Client: My target is an HTH LytTR-type domain-containing protein from Bacteroides, possibly just one domain of it. The site is a set of strands and their adjoining loops.

Target sequence: MKENSIKPYCYCGESESSLVDNAIFVYFGDEYRRVLLDEILWLEASGSYCVLCMENGAEITVSYPLDRIFNNDLPRGKFQRIHRSYAINVFKVTGFAGNYVHIGKKMLPVSESHKKNFLACFHKIYSKRALGK

Starting minibinder, 93 residues: GTHVYEVTLRKYSSGTLEAEFLANGKPRIVDAPPEDVLDFAALPDEQTVEIEVLSADMPVDEVADRIRREFGTDALSRRYLRALARQLLRAAR

Folding the sequences together gives this model.
């Protein structure tokens, strides 16, 4: 079987509803509307609502908490929790240190409890200057 | 600083609502699930009002009160008014 050459990193293990891996469909108005995953910069908690912060500056606020969307509706490998209030699209990060990340025109905090998993998302060239930071 | 937002509330034949406003020329959309629509029939199909946010530091409830007053309706839940108020305040930052 040739599965090793097609998708070396696949989070979809069973025949569930993972039919489209570059978009989600969000219901508002009277229909499901397509939202491209590559156009989402980050998700932000707002009470019991979650804000989808888009690359073009638009924002879509849906009536589900951040944890619900992150755990149930996003494919693994594209988004990472960095804070109780934020999940970022790892492919949209432009810079970071141990306690913050640059994404779009924003700098978002990385909490201590998320730091290890956040830093593990990125390959870093060794630097003595970065030690202890 | 003082911001004025034109907020449009739309209801759909499906029984759902959404609010939309522009911030820096980009749309902000806030979903109104059915549990937050207390009297769907009392709402017009579409209504646009202006909401003044005097500063990003206004209390959420003060902005929510302005929203209710400007739309002139008791058909929206307090929870939804606060959710929309948070997004207006967030845009004002």
């Amino acid at each position: 079987m040739k599965e090793n050459s097609i998708k070396p990193y696949c989070y979809c293990g069973e025949s569930e509803s993972s039919l489209v891996d570059n978009a989600i469909f969000v219901y508002f108005g009277d229909e499901y509307r397509r939202v491209l995953l590559d156009e989402i910069l980050w998700l932000e908690a707002s009470g019991s609502y979650c804000v989808l912060c888009m690359e073009n500056g638009a924002e879509i606020t849906v009536s589900y908490p951040l944890d619900r969307i992150f755990n149930n509706d996003l494919p693994r490998g594209k988004f990472q929790r960095i804070h109780r209030s934020y999940a970022i699209n790892v492919f949209k990060v432009t810079g970071f240190a141990g306690n913050y990340v640059h994404i779009g025109k924003k700098m978002l905090p990385v909490s201590e409890s998320h730091k290890k998993n956040f830093l593990a998302c990125f390959h870093k060239i060794y630097s003595k200057r970065a030690l202890g930071k | 600083g003082t911001h004025v937002y034109e907020v449009t509330l739309r209801k759909y034949s499906s029984g759902t609502l959404e609010a939309e406003f522009l911030a820096n020329g980009k749309p902000r959309i806030v979903d109104a699930p059915p549990e937050d629509v207390l009297d769907f029939a009392a709402l017009p199909d579409e209504q646009t009002v202006e909401i003044e946010v005097l500063s990003a530091d206004m209390p959420v409830d003060e902005v929510a009160d302005r929203i209710r007053r400007e739309f002139g309706t008791d058909a929206l839940s307090r929870r939804y008014l606060r959710a929309l108020a948070r997004q207006l305040l967030r845009a004002a930052r």

Consultant: The binder's third strand pairs backbone to backbone with target E59 and T61. Its second helix lies against target E44, S46 and Y49, and its first two strands reach target G29 and D30. All structures and outcomes here are predictions, with no measurements behind them.

Client: What does I29T do to the starting design?

Consultant: Binder I29, in the third strand, touches target F28 and pairs with E59 and T61. The swap is predicted to leave binding about the same. Threonine gives up the F28 contact but keeps the backbone pairing, which may be enough here.

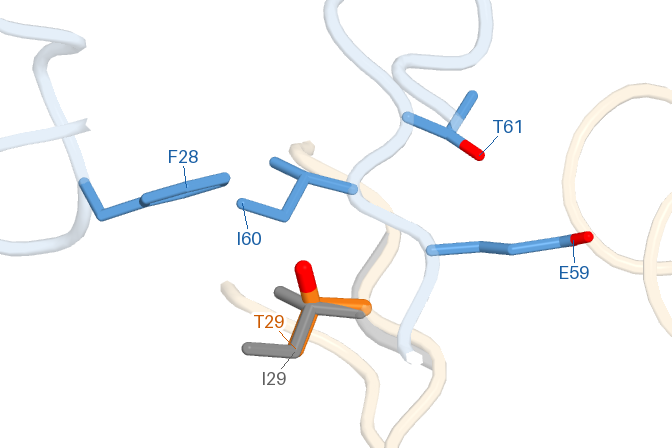
I29T near target F28, E59 and T61, with the old side chain gray, the new one orange and target residues blue. Only one of the repeated predictions is pictured each time, with dashes for its possible hydrogen bonds; the discussion ignores those that don't recur across predictions.

Client: And Q87L?

Consultant: Binder Q87, on the second helix, hydrogen-bonds to target S46 and rests against T61. This mutant is less likely to bind, by the model. Leucine meets target E59 instead, while binder V30 gains contact with Y49 and binder R86 with S46. Leucine's shape may fit poorly beside the charged E59.

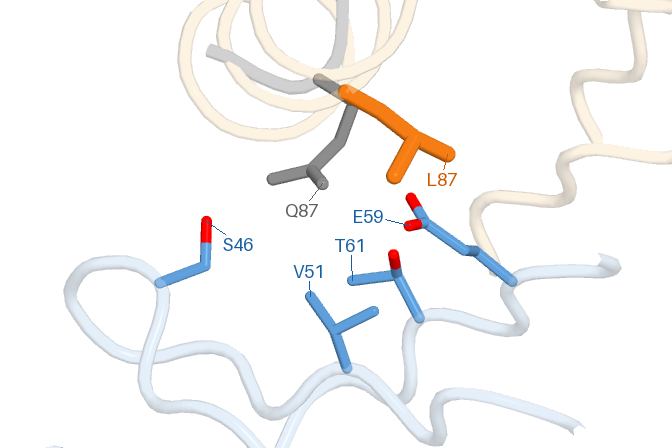
Q87L with target S46, E59 and T61.

Client: What about P33S?

Consultant: Binder P33, in the loop after the third strand, leans on target S63. The swap is predicted to strengthen binding, so this mutant becomes the running best. Serine only grazes S63, binder D31 loses its hydrogen bond to that residue, and binder T16 gains contact with target Y27. Removing the rigid proline may let the neighboring strands settle differently.

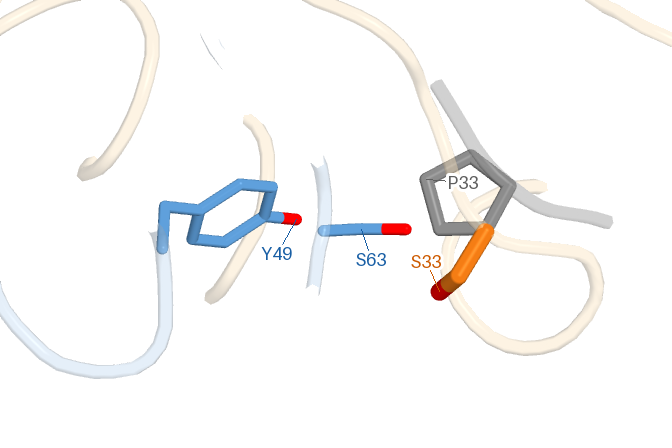
P33S beside target Y49 and S63.

Client: With S33 carried forward, what does A32G do?

Consultant: Binder A32, in the same loop, just brushes target S63. Predicted binding hardly moves. Glycine has no lasting target contact, and the shifts elsewhere, including a salt bridge from binder E18 to target R33 and loss of binder T16's contact with Y27, bring no net benefit.

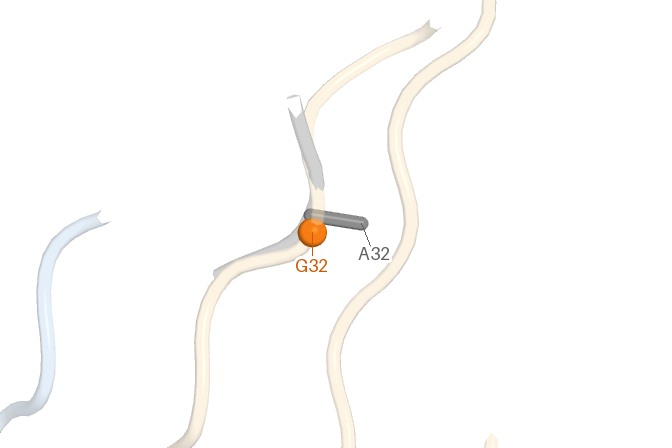
A32G, with no target residue near enough to draw.

Client: How does R90Y fare?

Consultant: Binder R90, on the second helix, forms salt bridges with target E44 and E59. The swap is predicted to weaken binding greatly. The mutant cannot be placed reliably on the target, so its contacts are unknown. A bulky, rigid ring may be hard to accommodate at this acidic patch.

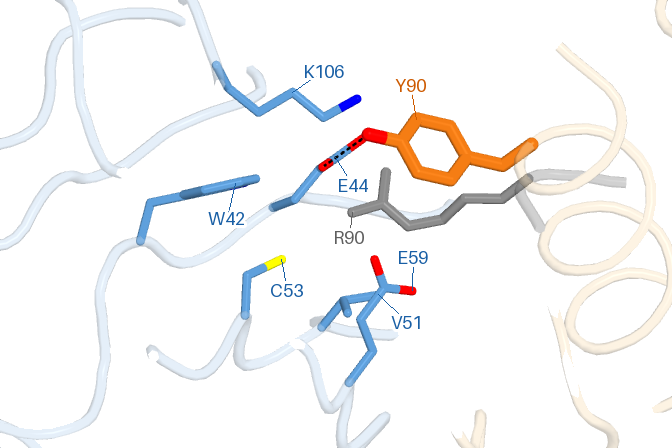
R90Y with target W42, E44 and E59.

Client: What if the charge is kept, as in R86K?

Consultant: Binder R86, on the same helix, hydrogen-bonds to the backbone and side chain of target S46. The mutant is about as likely to bind as the running best, by the model. Lysine only skims S46 and G47, which suggests those hydrogen bonds are dispensable.

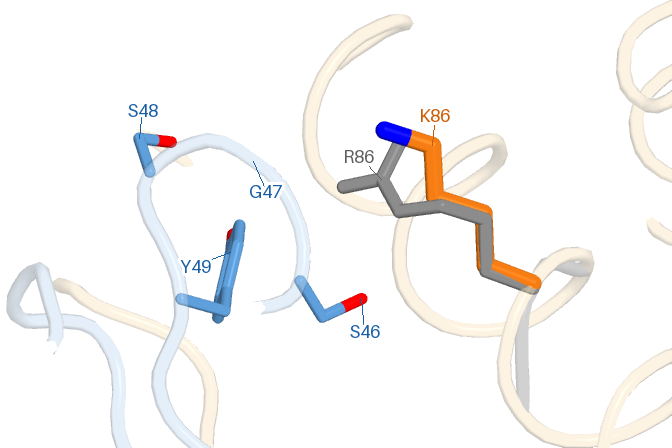
R86K near target S46 and G47.

Client: What happens with D31W?

Consultant: Binder D31, in the third strand, touches target F28 and pairs with the backbone of T61. Binding is predicted to stay level. Tryptophan keeps the pairing and spreads across target V26, F28, R33, I60 and V62. Binder T16 and E18 also reach F28, while contacts with target Y27 and D30 drop away. The adjustments needed to house the ring may cancel the gain from burying it.

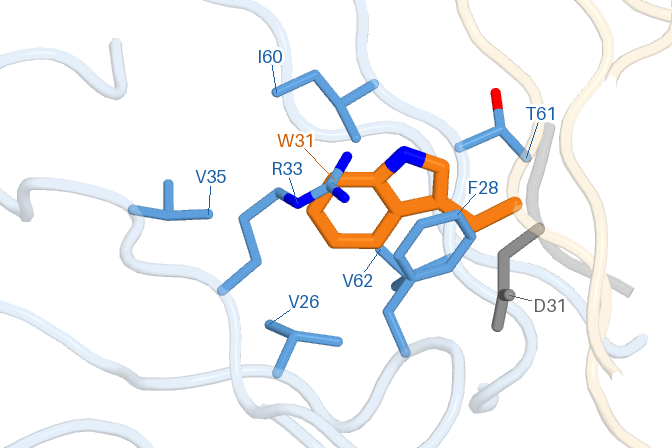
D31W among target V26, F28, R33, I60 and V62.

Client: And D31H?

Consultant: The running best still has aspartate there, against target F28 and paired with T61. This swap is predicted to make little difference to binding. Histidine keeps both contacts and hydrogen-bonds to the backbone of target Y27, and binder Y80 meets target Y49. The new bond may only repay the cost of taking a polar ring out of water.

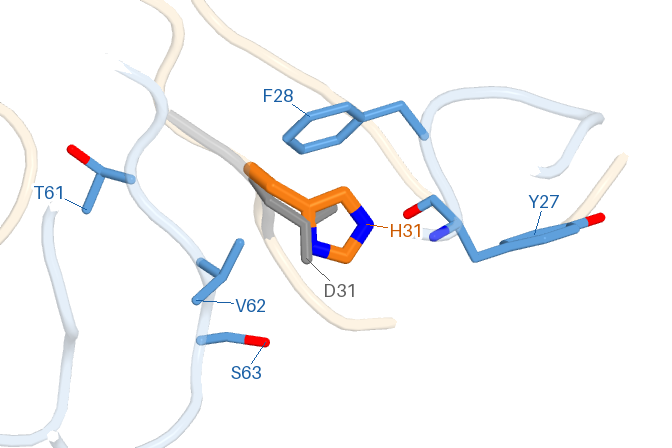
D31H with target Y27, F28 and T61.

Client: What does A83S do?

Consultant: Binder A83, on the second helix, sits against target Y49. The swap is predicted to diminish binding. Serine still touches Y49, and binder D31 regains its bond to target S63, but binder R86 loses its bonds to S46. Since R86K tolerates that loss, a likelier cause is that a hydroxyl suits the spot beside the ring less well than a plain methyl.

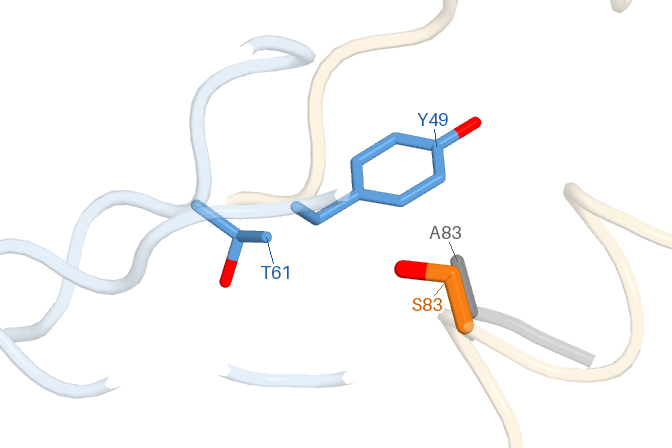
A83S beside target Y49 and T61.

Client: How about I29T now that the binder carries S33?

Consultant: Binder I29 again touches target F28 and pairs with E59 and T61. Here the mutant is less likely to bind, by the model. As before, threonine keeps the pairing and loses F28, so the contacts don't explain the different outcome. The nonpolar contact may matter more in this background.

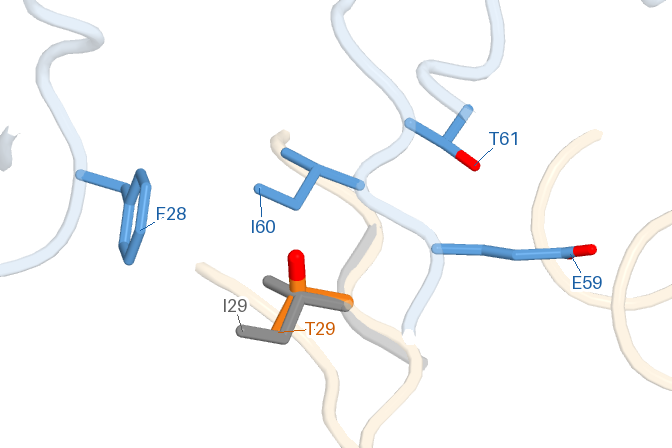
I29T with target F28, E59, I60 and T61.

Client: And D31L?

Consultant: Binder D31 holds its charge next to target F28 while its backbone pairs with T61. The swap is predicted to boost binding greatly, making this mutant the running best. Leucine keeps both contacts, while binder S14 gains contact with target Y27 and binder Y80 with target Y49. The surface around target F28, I60 and V62 is hydrophobic, and leucine probably suits it in both size and chemistry, whereas histidine is more polar and tryptophan much bulkier.

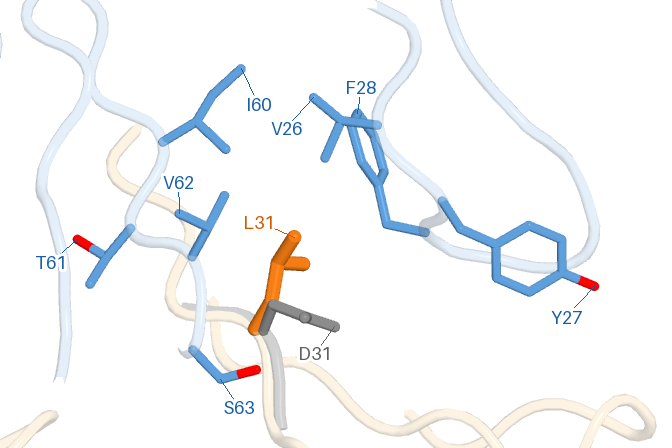
D31L among target V26, F28, I60, T61 and V62.

Client: Building on S33 and L31, what does Y12Q do?

Consultant: Binder Y12, in the first strand, lies over target G29 and D30. Predicted binding is essentially unchanged. Glutamine keeps only G29. Binder S14 gains a backbone bond to G29 as binder T16 loses its own bond there, so the neighbors may compensate.

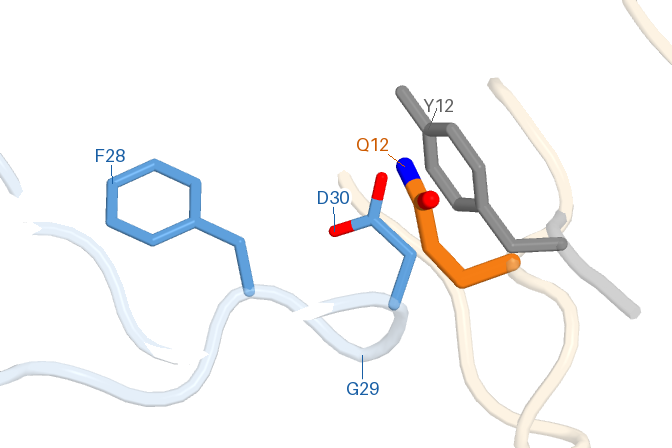
Y12Q near target F28, G29 and D30.

Client: What about R90N?

Consultant: Binder R90 still bridges to target E44 and E59. By the model, the mutant is about equally likely to bind. Asparagine scarcely reaches E59, so the salt bridges seem unnecessary in this design. That points to tyrosine's bulk as the trouble in R90Y, though that mutant also lacks L31.

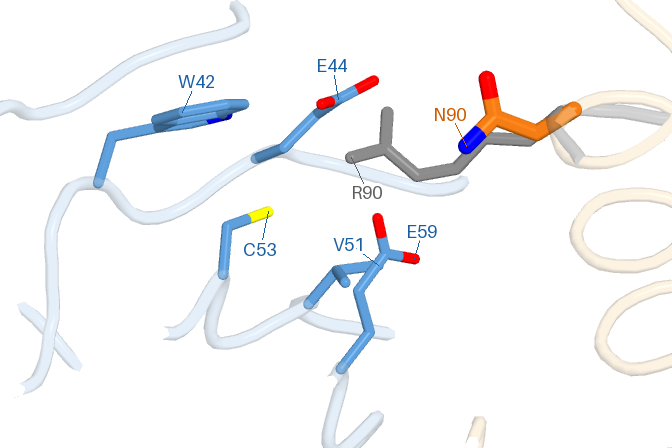
R90N with target W42, E44 and E59.

Client: And R79L?

Consultant: Binder R79, on the second helix, lies along target Y49 and hydrogen-bonds to it. The swap is predicted neither to strengthen nor to weaken binding appreciably. Leucine stays against the ring without the bond, so nonpolar contact may suffice.

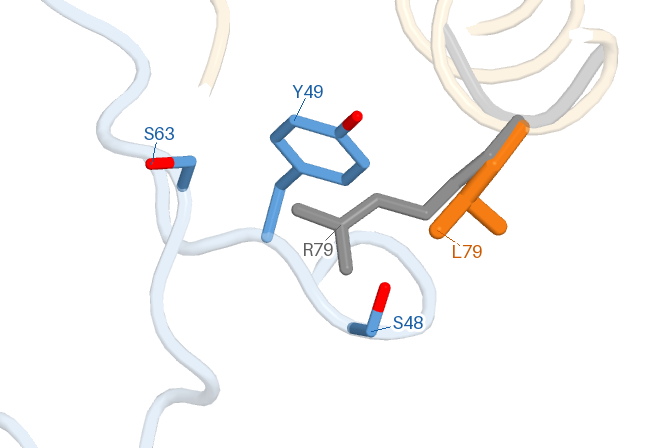
R79L beside target S48, Y49 and S63.

Client: What comes of S14Y?

Consultant: Binder S14, in the loop between the first two strands, touches target Y27 and hydrogen-bonds to G29 and D30. Binding is predicted to hold steady. Tyrosine retains only contact with D30 and a backbone bond to it. Binder T16 moves its hydrogen bonding from G29 to D30, perhaps offsetting the losses.

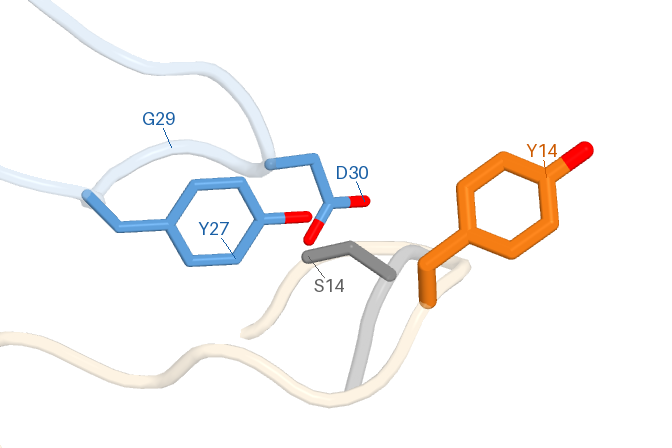
S14Y with target Y27, G29 and D30.

Client: How does E18A compare?

Consultant: Binder E18, in the second strand, makes only glancing contact with target F28 and G29. The model finds the mutant about as likely to bind. Alanine has no persistent contact, and binder Y12 and I29 move against F28 while binder T16 lets go of Y27 and G29. The glutamate probably contributes little.

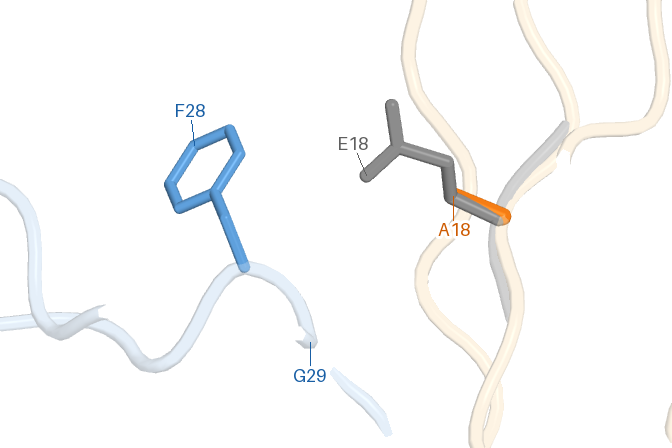
E18A near target F28 and G29.

Client: And R28H?

Consultant: Binder R28, in the third strand, rests on target E59 and forms a salt bridge with it. Predicted binding stays much the same. Histidine keeps the contact and substitutes a hydrogen bond, apparently an adequate replacement, even though binder S14 and T16 slip off target Y27.

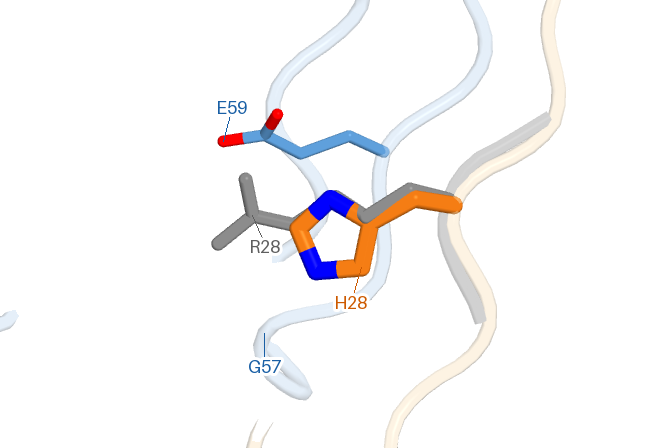
R28H beside target G57 and E59.

Client: What does Q87V do?

Consultant: In the running best, binder Q87 hydrogen-bonds to target S46. The swap is predicted to have little effect on binding. Valine settles against target T61, and both it and binder R86 go without bonds to S46. Losing that hydrogen bond is therefore unlikely to explain Q87L alone; side-chain shape or the different background may matter.

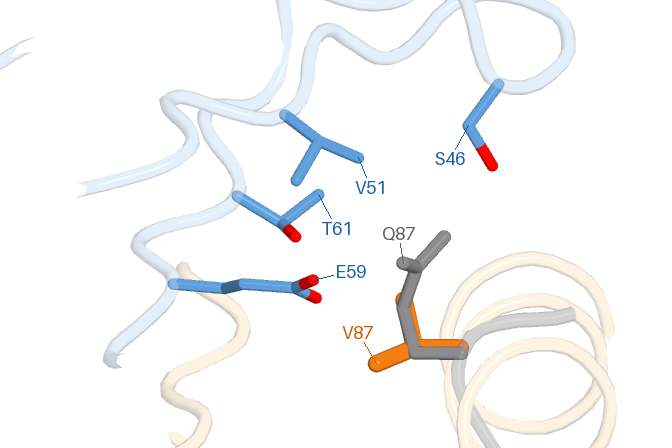
Q87V with target S46, V51 and T61.

Client: And Y80F?

Consultant: Binder Y80, on the second helix, contacts target Y49. This mutant is about as likely to bind as the running best, by the model. Phenylalanine makes only faint contact with Y49, suggesting that neither the hydroxyl nor close packing is essential here.

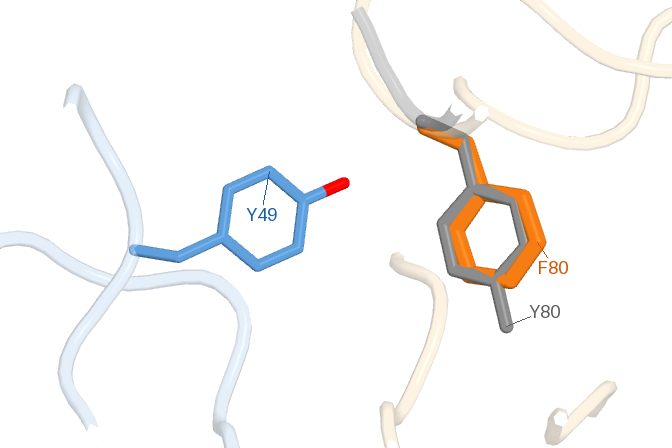
Y80F beside target Y49.

Client: Which design comes out best overall?

Consultant: The one carrying P33S and D31L, which by the model is far more likely to bind than the start.

Its sequence: GTHVYEVTLRKYSSGTLEAEFLANGKPRIVLASPEDVLDFAALPDEQTVEIEVLSADMPVDEVADRIRREFGTDALSRRYLRALARQLLRAAR

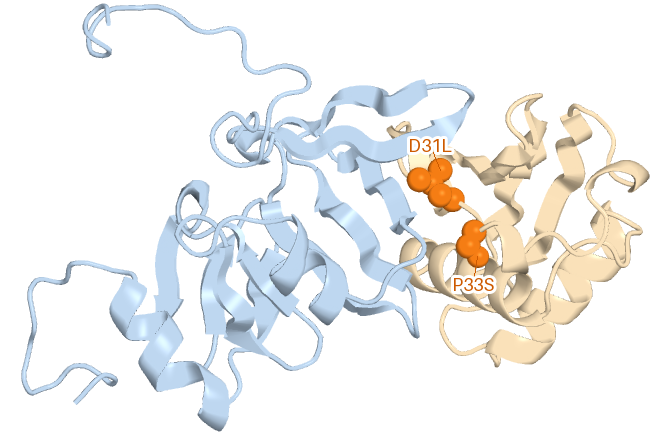
The whole final complex, with the target pale blue, the binder pale orange and the changed side chains, S33 and L31, as orange spheres.

Client: So what does this target want from a binder?

Consultant: The predictions favor a strand, binder positions 27 to 31, paired with the backbone of target E59 and T61, with a helix alongside covering target Y49. The clearest preference is for a medium-sized hydrophobic side chain at binder 31, facing target F28: leucine helps, while tryptophan and histidine add contacts without benefit. On the binder, they also favor serine over proline at 33, alanine over serine at 83 and, in one of two backgrounds, isoleucine over threonine at 29.

Binder positions 12, 14, 18, 28, 32, 79, 80 and 86 each tolerate a swap, so many of the surrounding polar contacts look individually replaceable. Position 87 accepts glutamine or valine, and 90 accepts arginine or asparagine. The predictions argue against leucine at 87 and, most strongly, tyrosine at 90.